# A nanobody at the loop, helix and strands of a RidA protein

The target was a RidA family protein. Its site combined a loop bearing proline and phenylalanines, a helix with both polar and hydrophobic side chains, and a nonpolar patch of strand.

Target sequence: MPDAIQHHNPDGLFKSPAFSQVVTTQGPGKTIYIGGQNAVNASGDIVGGGDIALQTDQAMRNLLTALAHCGATFADVVKVSVYLVHGQDVRRAYQAAQKHMANQGPPPVVTGLMVAALANPGFLVEIEAIAYLPA

Starting nanobody: EVQLVESGGGLVQAGGSLRLSCAASGFTVDDNLIGWYRQAPGKQRVVVASIFMDGSTRYPDSVKGRFTISRDNAKNTVYLQMNSLKPEDTAVYYCAKLDDFFLYASDHWGQGTQVTVSS

In silico complex, binder last:
């Protein structure tokens, strides 16, 4: 019987430990769409100033809060999209995010972009995700 | 300039062990995702061990429990301990500096070191 979530790294595509090339989901379950998370706290204040690592830490905390609301953890994420303001240090952002990526299974698919700006000029990072919980 | 130099390959009998070294310059090994890859003749280069910036490690099932990646930050060197070697482990082994999770093919590969496991 096919598993509800399968991670694929097809021959002919580059293989990396940091992401899967393809994830498929099938069967009954709940698909969770988490909108873009920025470095903003529950009061609406921007957290972390101009520091990409501090902003990423807060954005990831917000992502985990949204997941927990749905009964999910980062291990249930099948896709992550990361948007960084051009010129920000990608390695520092990744290091800050990694602390929140508790997942002993295969990694999600990942899209990463450097962008000219985010909707609020105080935001340096935005992270959105899709998760899946099989029934 | 980024450089990676593999060493420690050789001929070994099945069931034996080898330790590969990857000496790095132009970057620090603890600030980067580092992977060991191998390429058998006519096959695609595939990852066999990785070590993340926080020190966590990952292995494919084919080598899990037999291979261990580690690093020595003072020497800026990454190691691959290969135990219980099998003839199917015969390949050229490369270490690579992998650019974050935005990974693309990169010129940050070593020249490779041959490992040959005889039955």
């Amino acid at each position: 019987m096919p598993d509800a979530i399968q991670h694929h790294n097809p021959d002919g595509l580059f293989k990396s430990p940091a992401f899967s090339q393809v994830v498929t989901t099938q069967g009954p379950g709940k698909t969770i769409y988490i909108g873009g998370q920025n470095a903003v706290n529950a009061s609406g204040d921007i957290v972390g100033g101009g520091d990409i690592a501090l902003q990423t830490d807060q954005a990831m905390r917000n992502l985990l809060t949204a997941l927990a609301h749905c009964g999910a953890t980062f291990a249930d994420v099948v896709k992550v999209s990361v948007y960084l303001v051009h010129g920000q240090d990608v390695r520092r952002a990744y290091q800050a995010a990694q602390k929140h990526m508790a997942n002993q299974g295969p990694p999600p698919v990942v899209t990463g972009l450097m962008v000219a700006a985010l909707a609020n000029p105080g935001f340096l990072v935005e992270i959105e995700a899709i998760a899946y919980l099989p029934a | 300039e980024v450089q990676l130099v593999e060493s420690g390959g050789g001929l070994v009998q099945a069931g034996g062990s080898l330790r590969l070294s990857c000496a790095a310059s132009g970057f620090t090994v603890d600030d980067n995702l580092i992977g060991w890859y191998r390429q058998a003749p006519g096959k695609q280069r595939v990852v066999v061990a990785s070590i993340f910036m926080d020190g966590s490690t990952r292995y494919p099932d084919s080598v899990k429990g037999r291979f261990t990646i580690s690093r020595d930050n003072a020497k800026n060197t990454v190691y691959l301990q290969m135990n219980s070697l099998k003839p199917e482990d015969t390949a050229v082994y490369y270490c690579a500096k992998l650019d974050d999770f935005f990974l693309y093919a990169s010129d940050h590969w070593g020249q490779g070191t041959q490992v040959t496991v005889s039955s």

On the target, the loop ran from D11 to F19, the helix presented V90, R91, Y94, Q95 and Q98, and the strands contributed V82, L84 and G112. Numbering is sequential along each chain and follows no antibody scheme.

All structures and outcomes here were computed predictions, untested by experiment. Each step made mutations in the parent, the best nanobody so far, which stayed in place unless a variant surpassed it.

## Around the loop proline and the nonpolar patch

The first step changed F to R at position 52 and F to M at positions 101 and 102. Binder F52 had rested on target P17 and Q98, F101 on target V82, Y94 and V110, and F102 on target V90 and G112. Here the mutations lowered predicted binding. No reliable pose emerged, so the loss of flat aromatic surfaces was only a plausible cause.

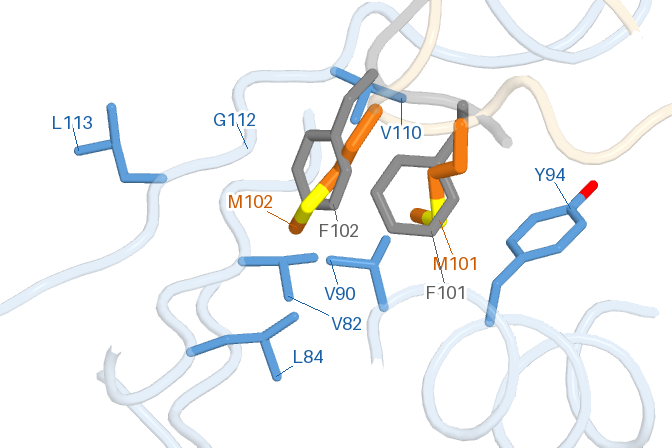
F to M at positions 101 and 102 near target V82, V90 and Y94, with old side chains gray, new ones orange and target residues blue. In every panel, a dashed line is a polar contact in that particular model; a bond that most other predictions lack is treated as absent in the text.

Next came L to F at position 33, in CDR1, where leucine had lain against target P17. Under this mutation, modelled affinity went down. The variant could not be placed with confidence; perhaps the ring was too bulky.

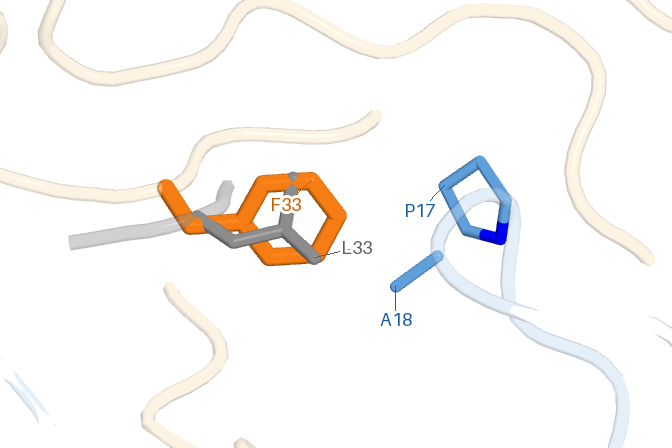
L to F at position 33, beside target P17 and A18.

The third step combined D to P at position 31 with F to Y at positions 52 and 102. The aspartate had grazed target R91 and Q95, while the rings had met target P17 and Q98, and V90 and G112, respectively. This binder was predicted to engage the target less tightly than the parent. Its pose was uncertain, and either buried hydroxyls or a stiffened CDR1 could have been responsible.

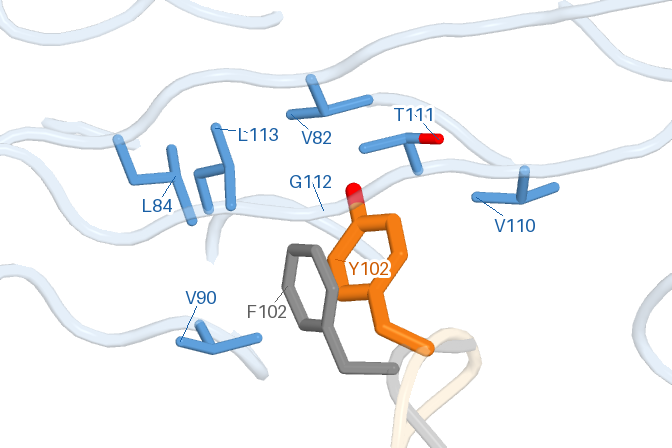
F to Y at position 102, near target V82, V90 and G112.

S to Y at position 50 replaced a small CDR2 residue that had touched target P17. With the parent as the baseline, the mutation lowered computed affinity. No dependable structure resulted, but tyrosine may have crowded the proline.

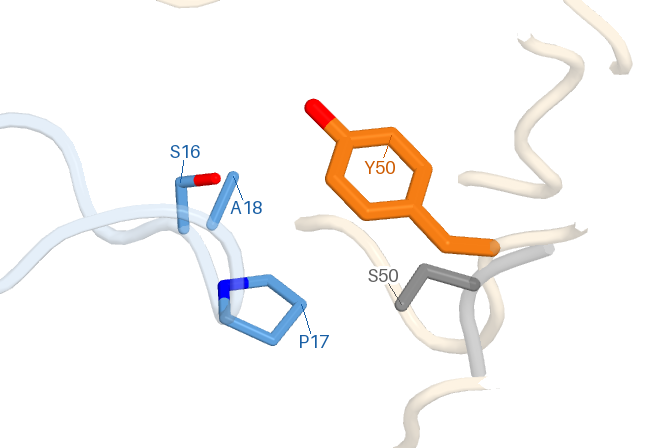
S to Y at position 50, beside target S16, P17 and A18.

S to M at position 50 exchanged the same neighbour of target P17 for a flexible chain. According to the prediction, this made the binder worse at holding the target. The pose was again unresolved, though losses with two different large residues suggested limited room.

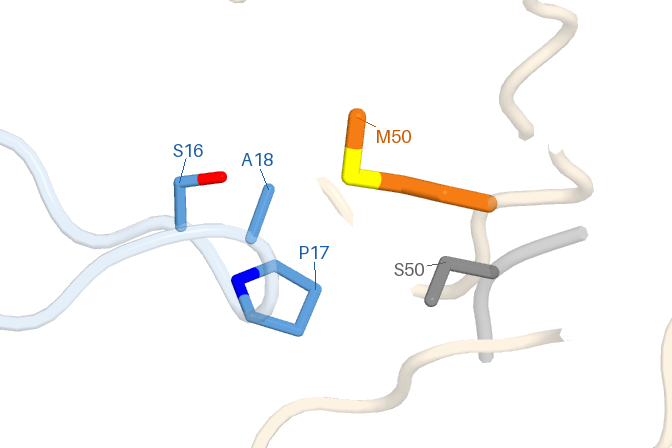
S to M at position 50, beside target S16, P17 and A18.

The sixth step made D to K at position 54, R to N at position 58 and F to L at position 101. The aspartate had hydrogen-bonded to target Q98 and the arginine to the backbone of target P17, while the ring had covered target V82, Y94 and V110. Here the mutations reduced expected binding. Without a trustworthy pose, polar and packing effects could not be separated.

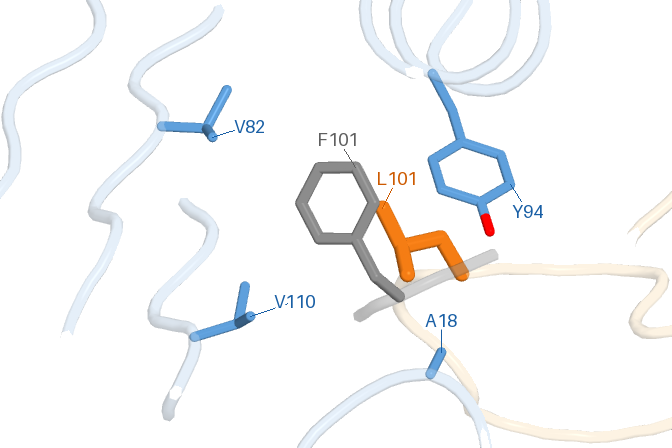
F to L at position 101, near target V82, Y94 and V110.

L to M at position 33 returned to the leucine on target P17. Under this mutation, predicted affinity fell. The new contacts could not be assigned, but a flexible, unbranched chain may have fitted less snugly.

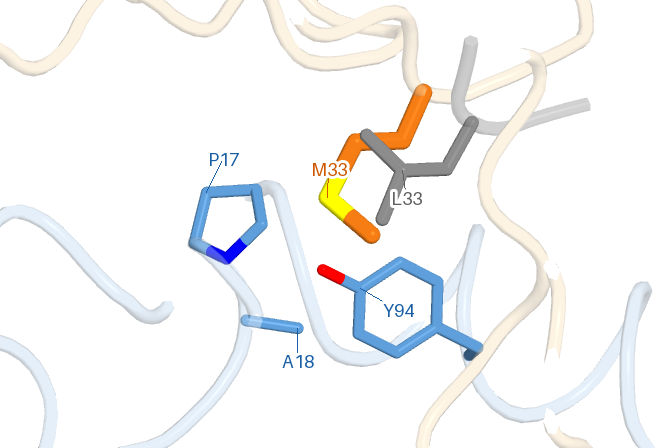
L to M at position 33, near target P17, A18 and Y94.

L to I at position 33 swapped that same partner of target P17 for its isomer. The binder bearing it was modelled to engage the target about as tightly as the parent, and was not carried forward. Isoleucine leaned on target Y94 instead, while binder Y37 lost its hydrogen bond to the target K15 backbone and binder W109 left target F14. The helix contact may have offset a looser grip on the loop.

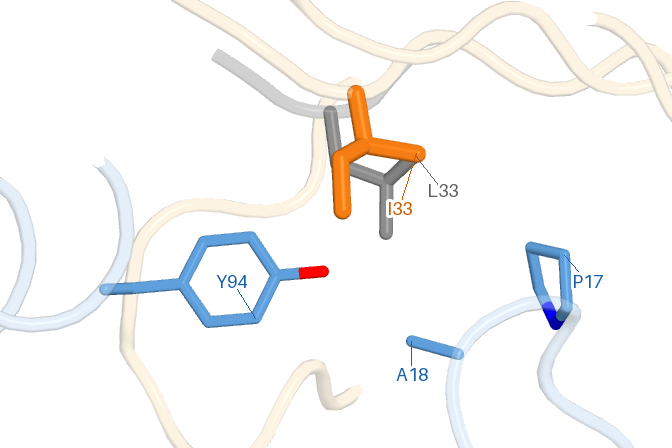
L to I at position 33, near target P17, A18 and Y94.

R to W at position 58 replaced the arginine bonded to the backbone of target P17. Relative to the parent, it lowered predicted affinity. Placement was unreliable; a rigid indole may have been hard to accommodate there.

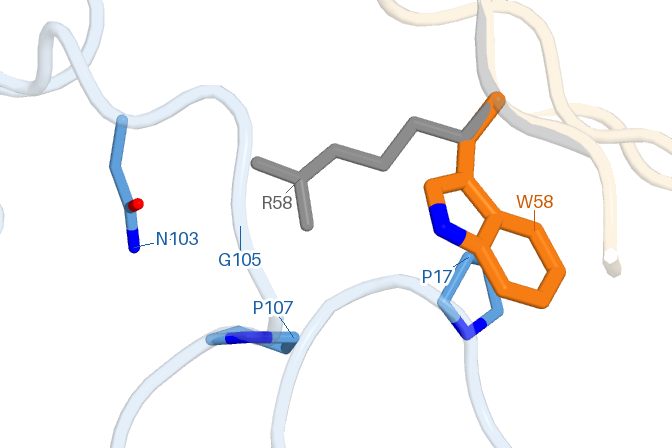
R to W at position 58, with the variant laid onto the parent's pose near target P17 and P107.

The tenth step joined F to M at position 52, M to Y at position 53 and F to H at position 102. In turn, the old residues had contacted target P17 and Q98, Y94 and Q95, and V90 and G112. According to the prediction, the binder became worse at holding the target. No pose was secure, although polar histidine on a nonpolar patch was one possible cost.

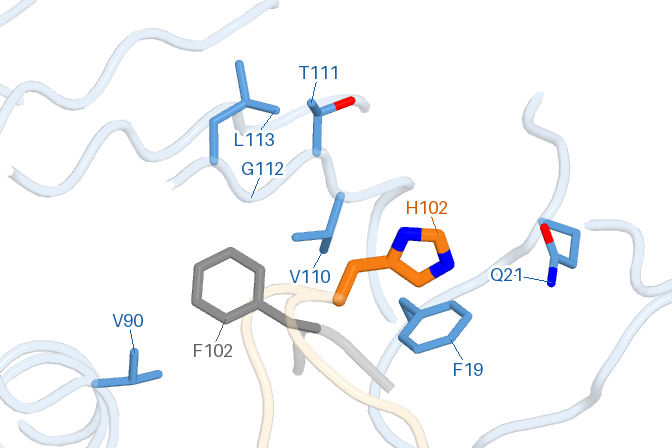
F to H at position 102, near target V90, V110 and G112.

Then came L to V at position 33, F to E at position 52 and F to W at position 101. The first two residues had shared target P17, and the third had reached target V82, Y94 and V110. Here the mutations weakened modelled binding. The geometry remained unclear, leaving lost packing, buried charge and excess bulk all possible.

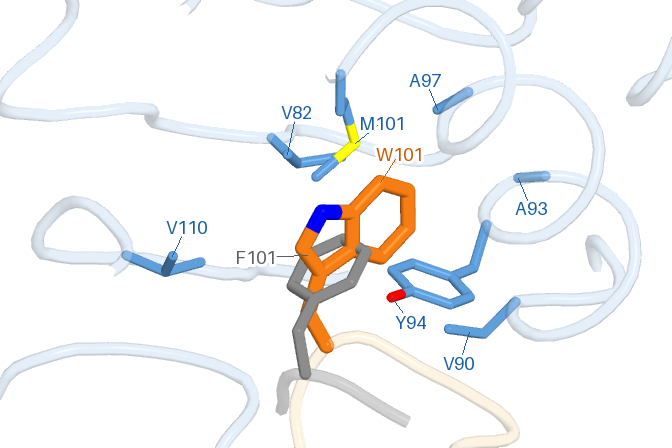
F to W at position 101, near target V82, Y94 and V110.

The twelfth step made V to F at position 29, L to S at position 98 and F to L at position 102. The valine had lacked a lasting contact, the leucine had touched target P17, and the ring had met target V90 and G112. Against the parent baseline, computed affinity dropped. No convincing pose was found, but the smaller CDR3 residues may have buried less nonpolar surface.

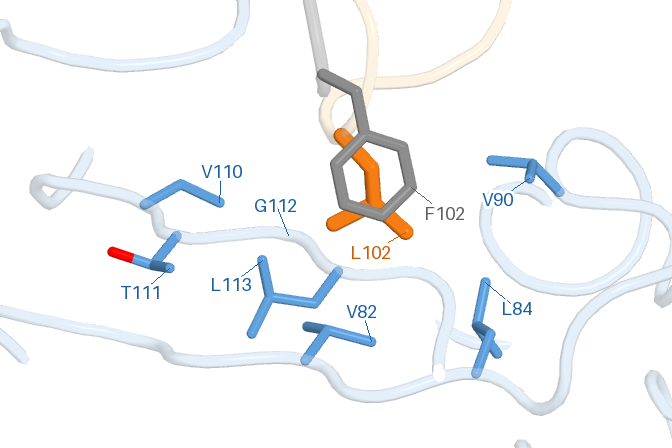
F to L at position 102, near target V82, V90 and G112.

## CDR3 and the loop phenylalanines

L to G at position 103 removed a side chain that had only brushed target S16 and F19. Under this mutation, predicted affinity rose sharply, and the variant became the parent. Glycine itself scarcely reached target F19, so packing did not explain the gain. Its backbone freedom may have let CDR3 settle more comfortably.

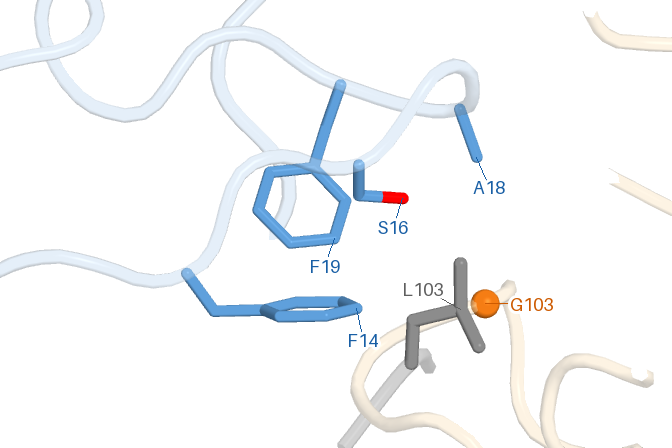
L to G at position 103, near target F14, S16 and F19.

The following step made L to G at position 33, A to G at position 105 and S to V at position 106. The leucine had rested on target P17, the alanine had skimmed target F14, and the serine had no stable partner. This binder was expected to engage the target less tightly than the parent. Valine reached target F14 and binder D31 formed a salt bridge with target R91, but position 33 lost contact and binder F102 left target V82. The lost packing probably outweighed the additions.

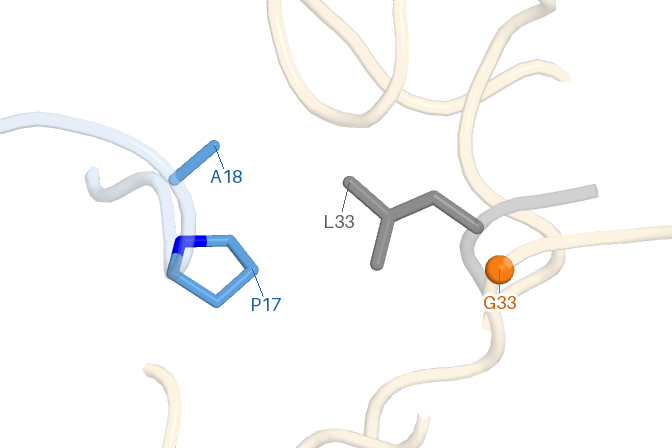
L to G at position 33, beside target P17 and A18.

The fifteenth step combined R to T at position 58, Y to N at position 104 and S to I at position 106. Only the arginine had held steady contacts, with the target's P17 backbone and P107. With the parent as the baseline, the mutations raised predicted affinity, and all were carried forward.

Isoleucine settled on target F14, while threonine only grazed target P17 and asparagine target F14 and F19. Binder D31 gained packing and a salt bridge with target R91, plus a hydrogen bond to target Q95. Covering an exposed ring and pairing charges plausibly helped, though no single mutation could be credited.

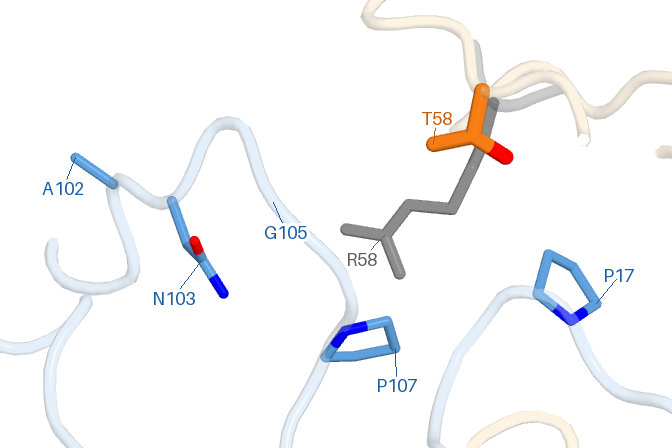
R to T at position 58, near target P17 and P107.

## Between the loop and the helix

The new parent received L to I at position 33, L to M at position 98 and D to Q at position 100. Both leucines had touched target P17, and the aspartate had formed a salt bridge with target R91. According to the prediction, the binder held the target less well. Methionine kept the proline contact and isoleucine shifted to target Y94, but glutamine hardly reached target R91, which also lost binder D31. Since isoleucine alone had been roughly neutral earlier, the broken charge pairs seemed the likelier cause.

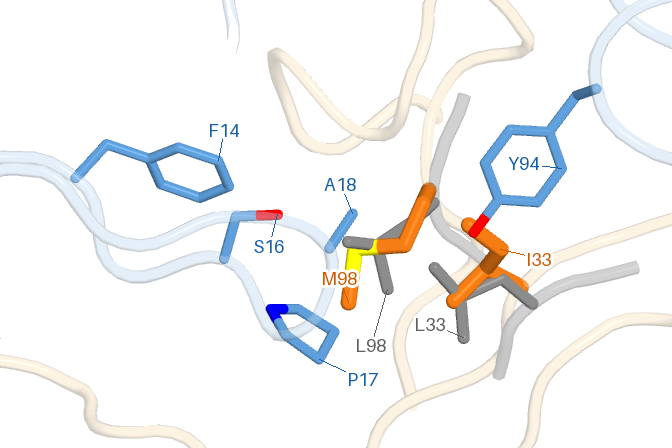
L to I at position 33 and L to M at position 98, near target P17 and Y94.

Another step made F to I at position 52, F to L at position 101 and N to R at position 104. In this parent, the first ring had covered target P17 and A18, the second had met target V90, and the asparagine had brushed target F14 and F19. Here the mutations greatly lowered predicted binding. Arginine lay against target F19 and hydrogen-bonded to the target V110 backbone, but both aliphatic replacements made only faint contact, and binder Q44 lost its bond to target K15. The arginine apparently could not make up for the missing rings.

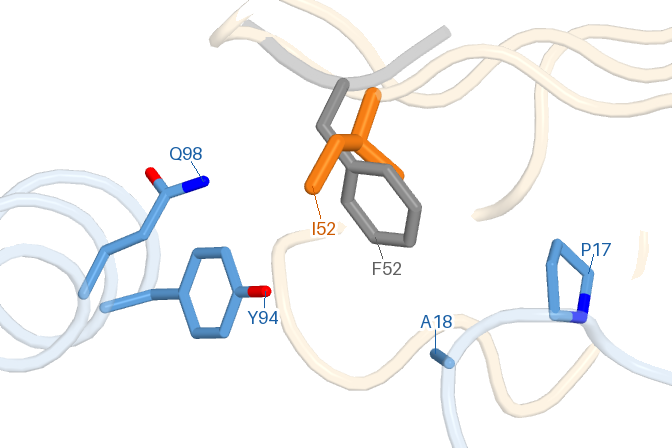
F to I at position 52, near target P17, A18 and Q98.

D to I at position 100 altered only the aspartate paired with target R91. Under this mutation, modelled affinity fell steeply. Isoleucine turned to target Y94, binder D31 lost target R91, and binder F101 replaced F102 against target V82. New nonpolar packing and a hydrogen bond from binder D54 to target Q98 seemed a poor exchange for the salt bridges.

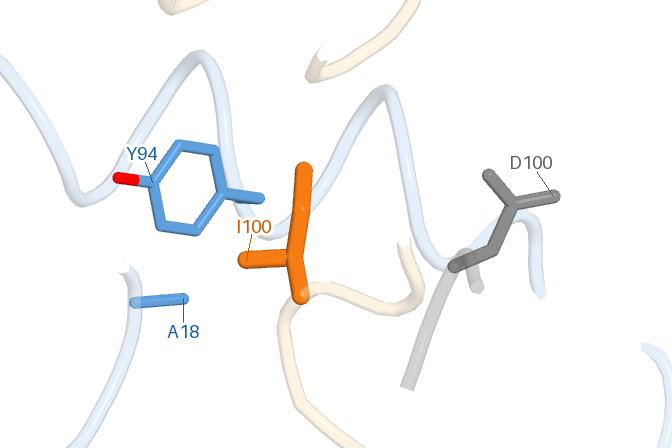
D to I at position 100, with the parent laid onto the new pose near target A18 and Y94.

## The assembled interface

The best design came from the fifteenth step and carried T58, G103, N104 and I106. It was predicted to bind far better than the start, with moderate confidence in its modelled interface.

Final nanobody: EVQLVESGGGLVQAGGSLRLSCAASGFTVDDNLIGWYRQAPGKQRVVVASIFMDGSTTYPDSVKGRFTISRDNAKNTVYLQMNSLKPEDTAVYYCAKLDDFFGNAIDHWGQGTQVTVSS

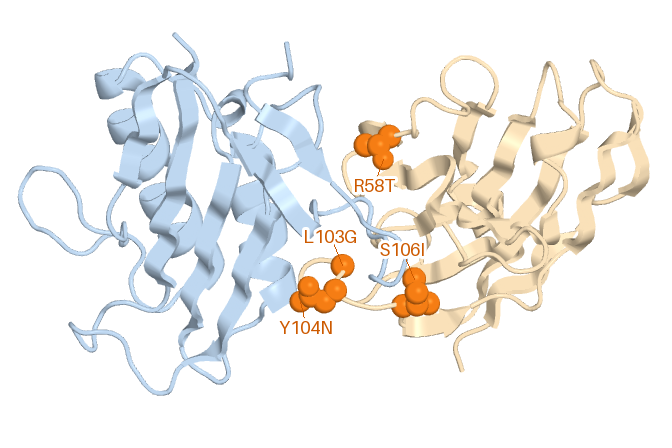
The whole final complex, with the target pale blue, the binder pale orange and side chains that differ from the start as orange spheres.

At the loop, the predictions favored enclosing target P17 with a branched binder L33, a small S50, an aromatic F52 and a nonpolar L98. Binder Y37 and I106 covered target F14, while binder Y37 and Q44 hydrogen-bonded to the loop backbone. Glycine at binder position 103, whose backbone bonded to target S16 in the final model, gave the clearest isolated gain.

At the helix and strands, they favored acidic binder D31 and D100 beside target R91, binder M53 on target Y94 and Q95, and phenylalanines at binder positions 101 and 102 against the valines. Support for the rings at 52, 101 and 102 came only from combined mutations, but every variant replacing one fared worse. The predictions also argued against bulk at binder position 50, tryptophan at 58, phenylalanine or methionine at 33, and especially giving up the negative charge at 100.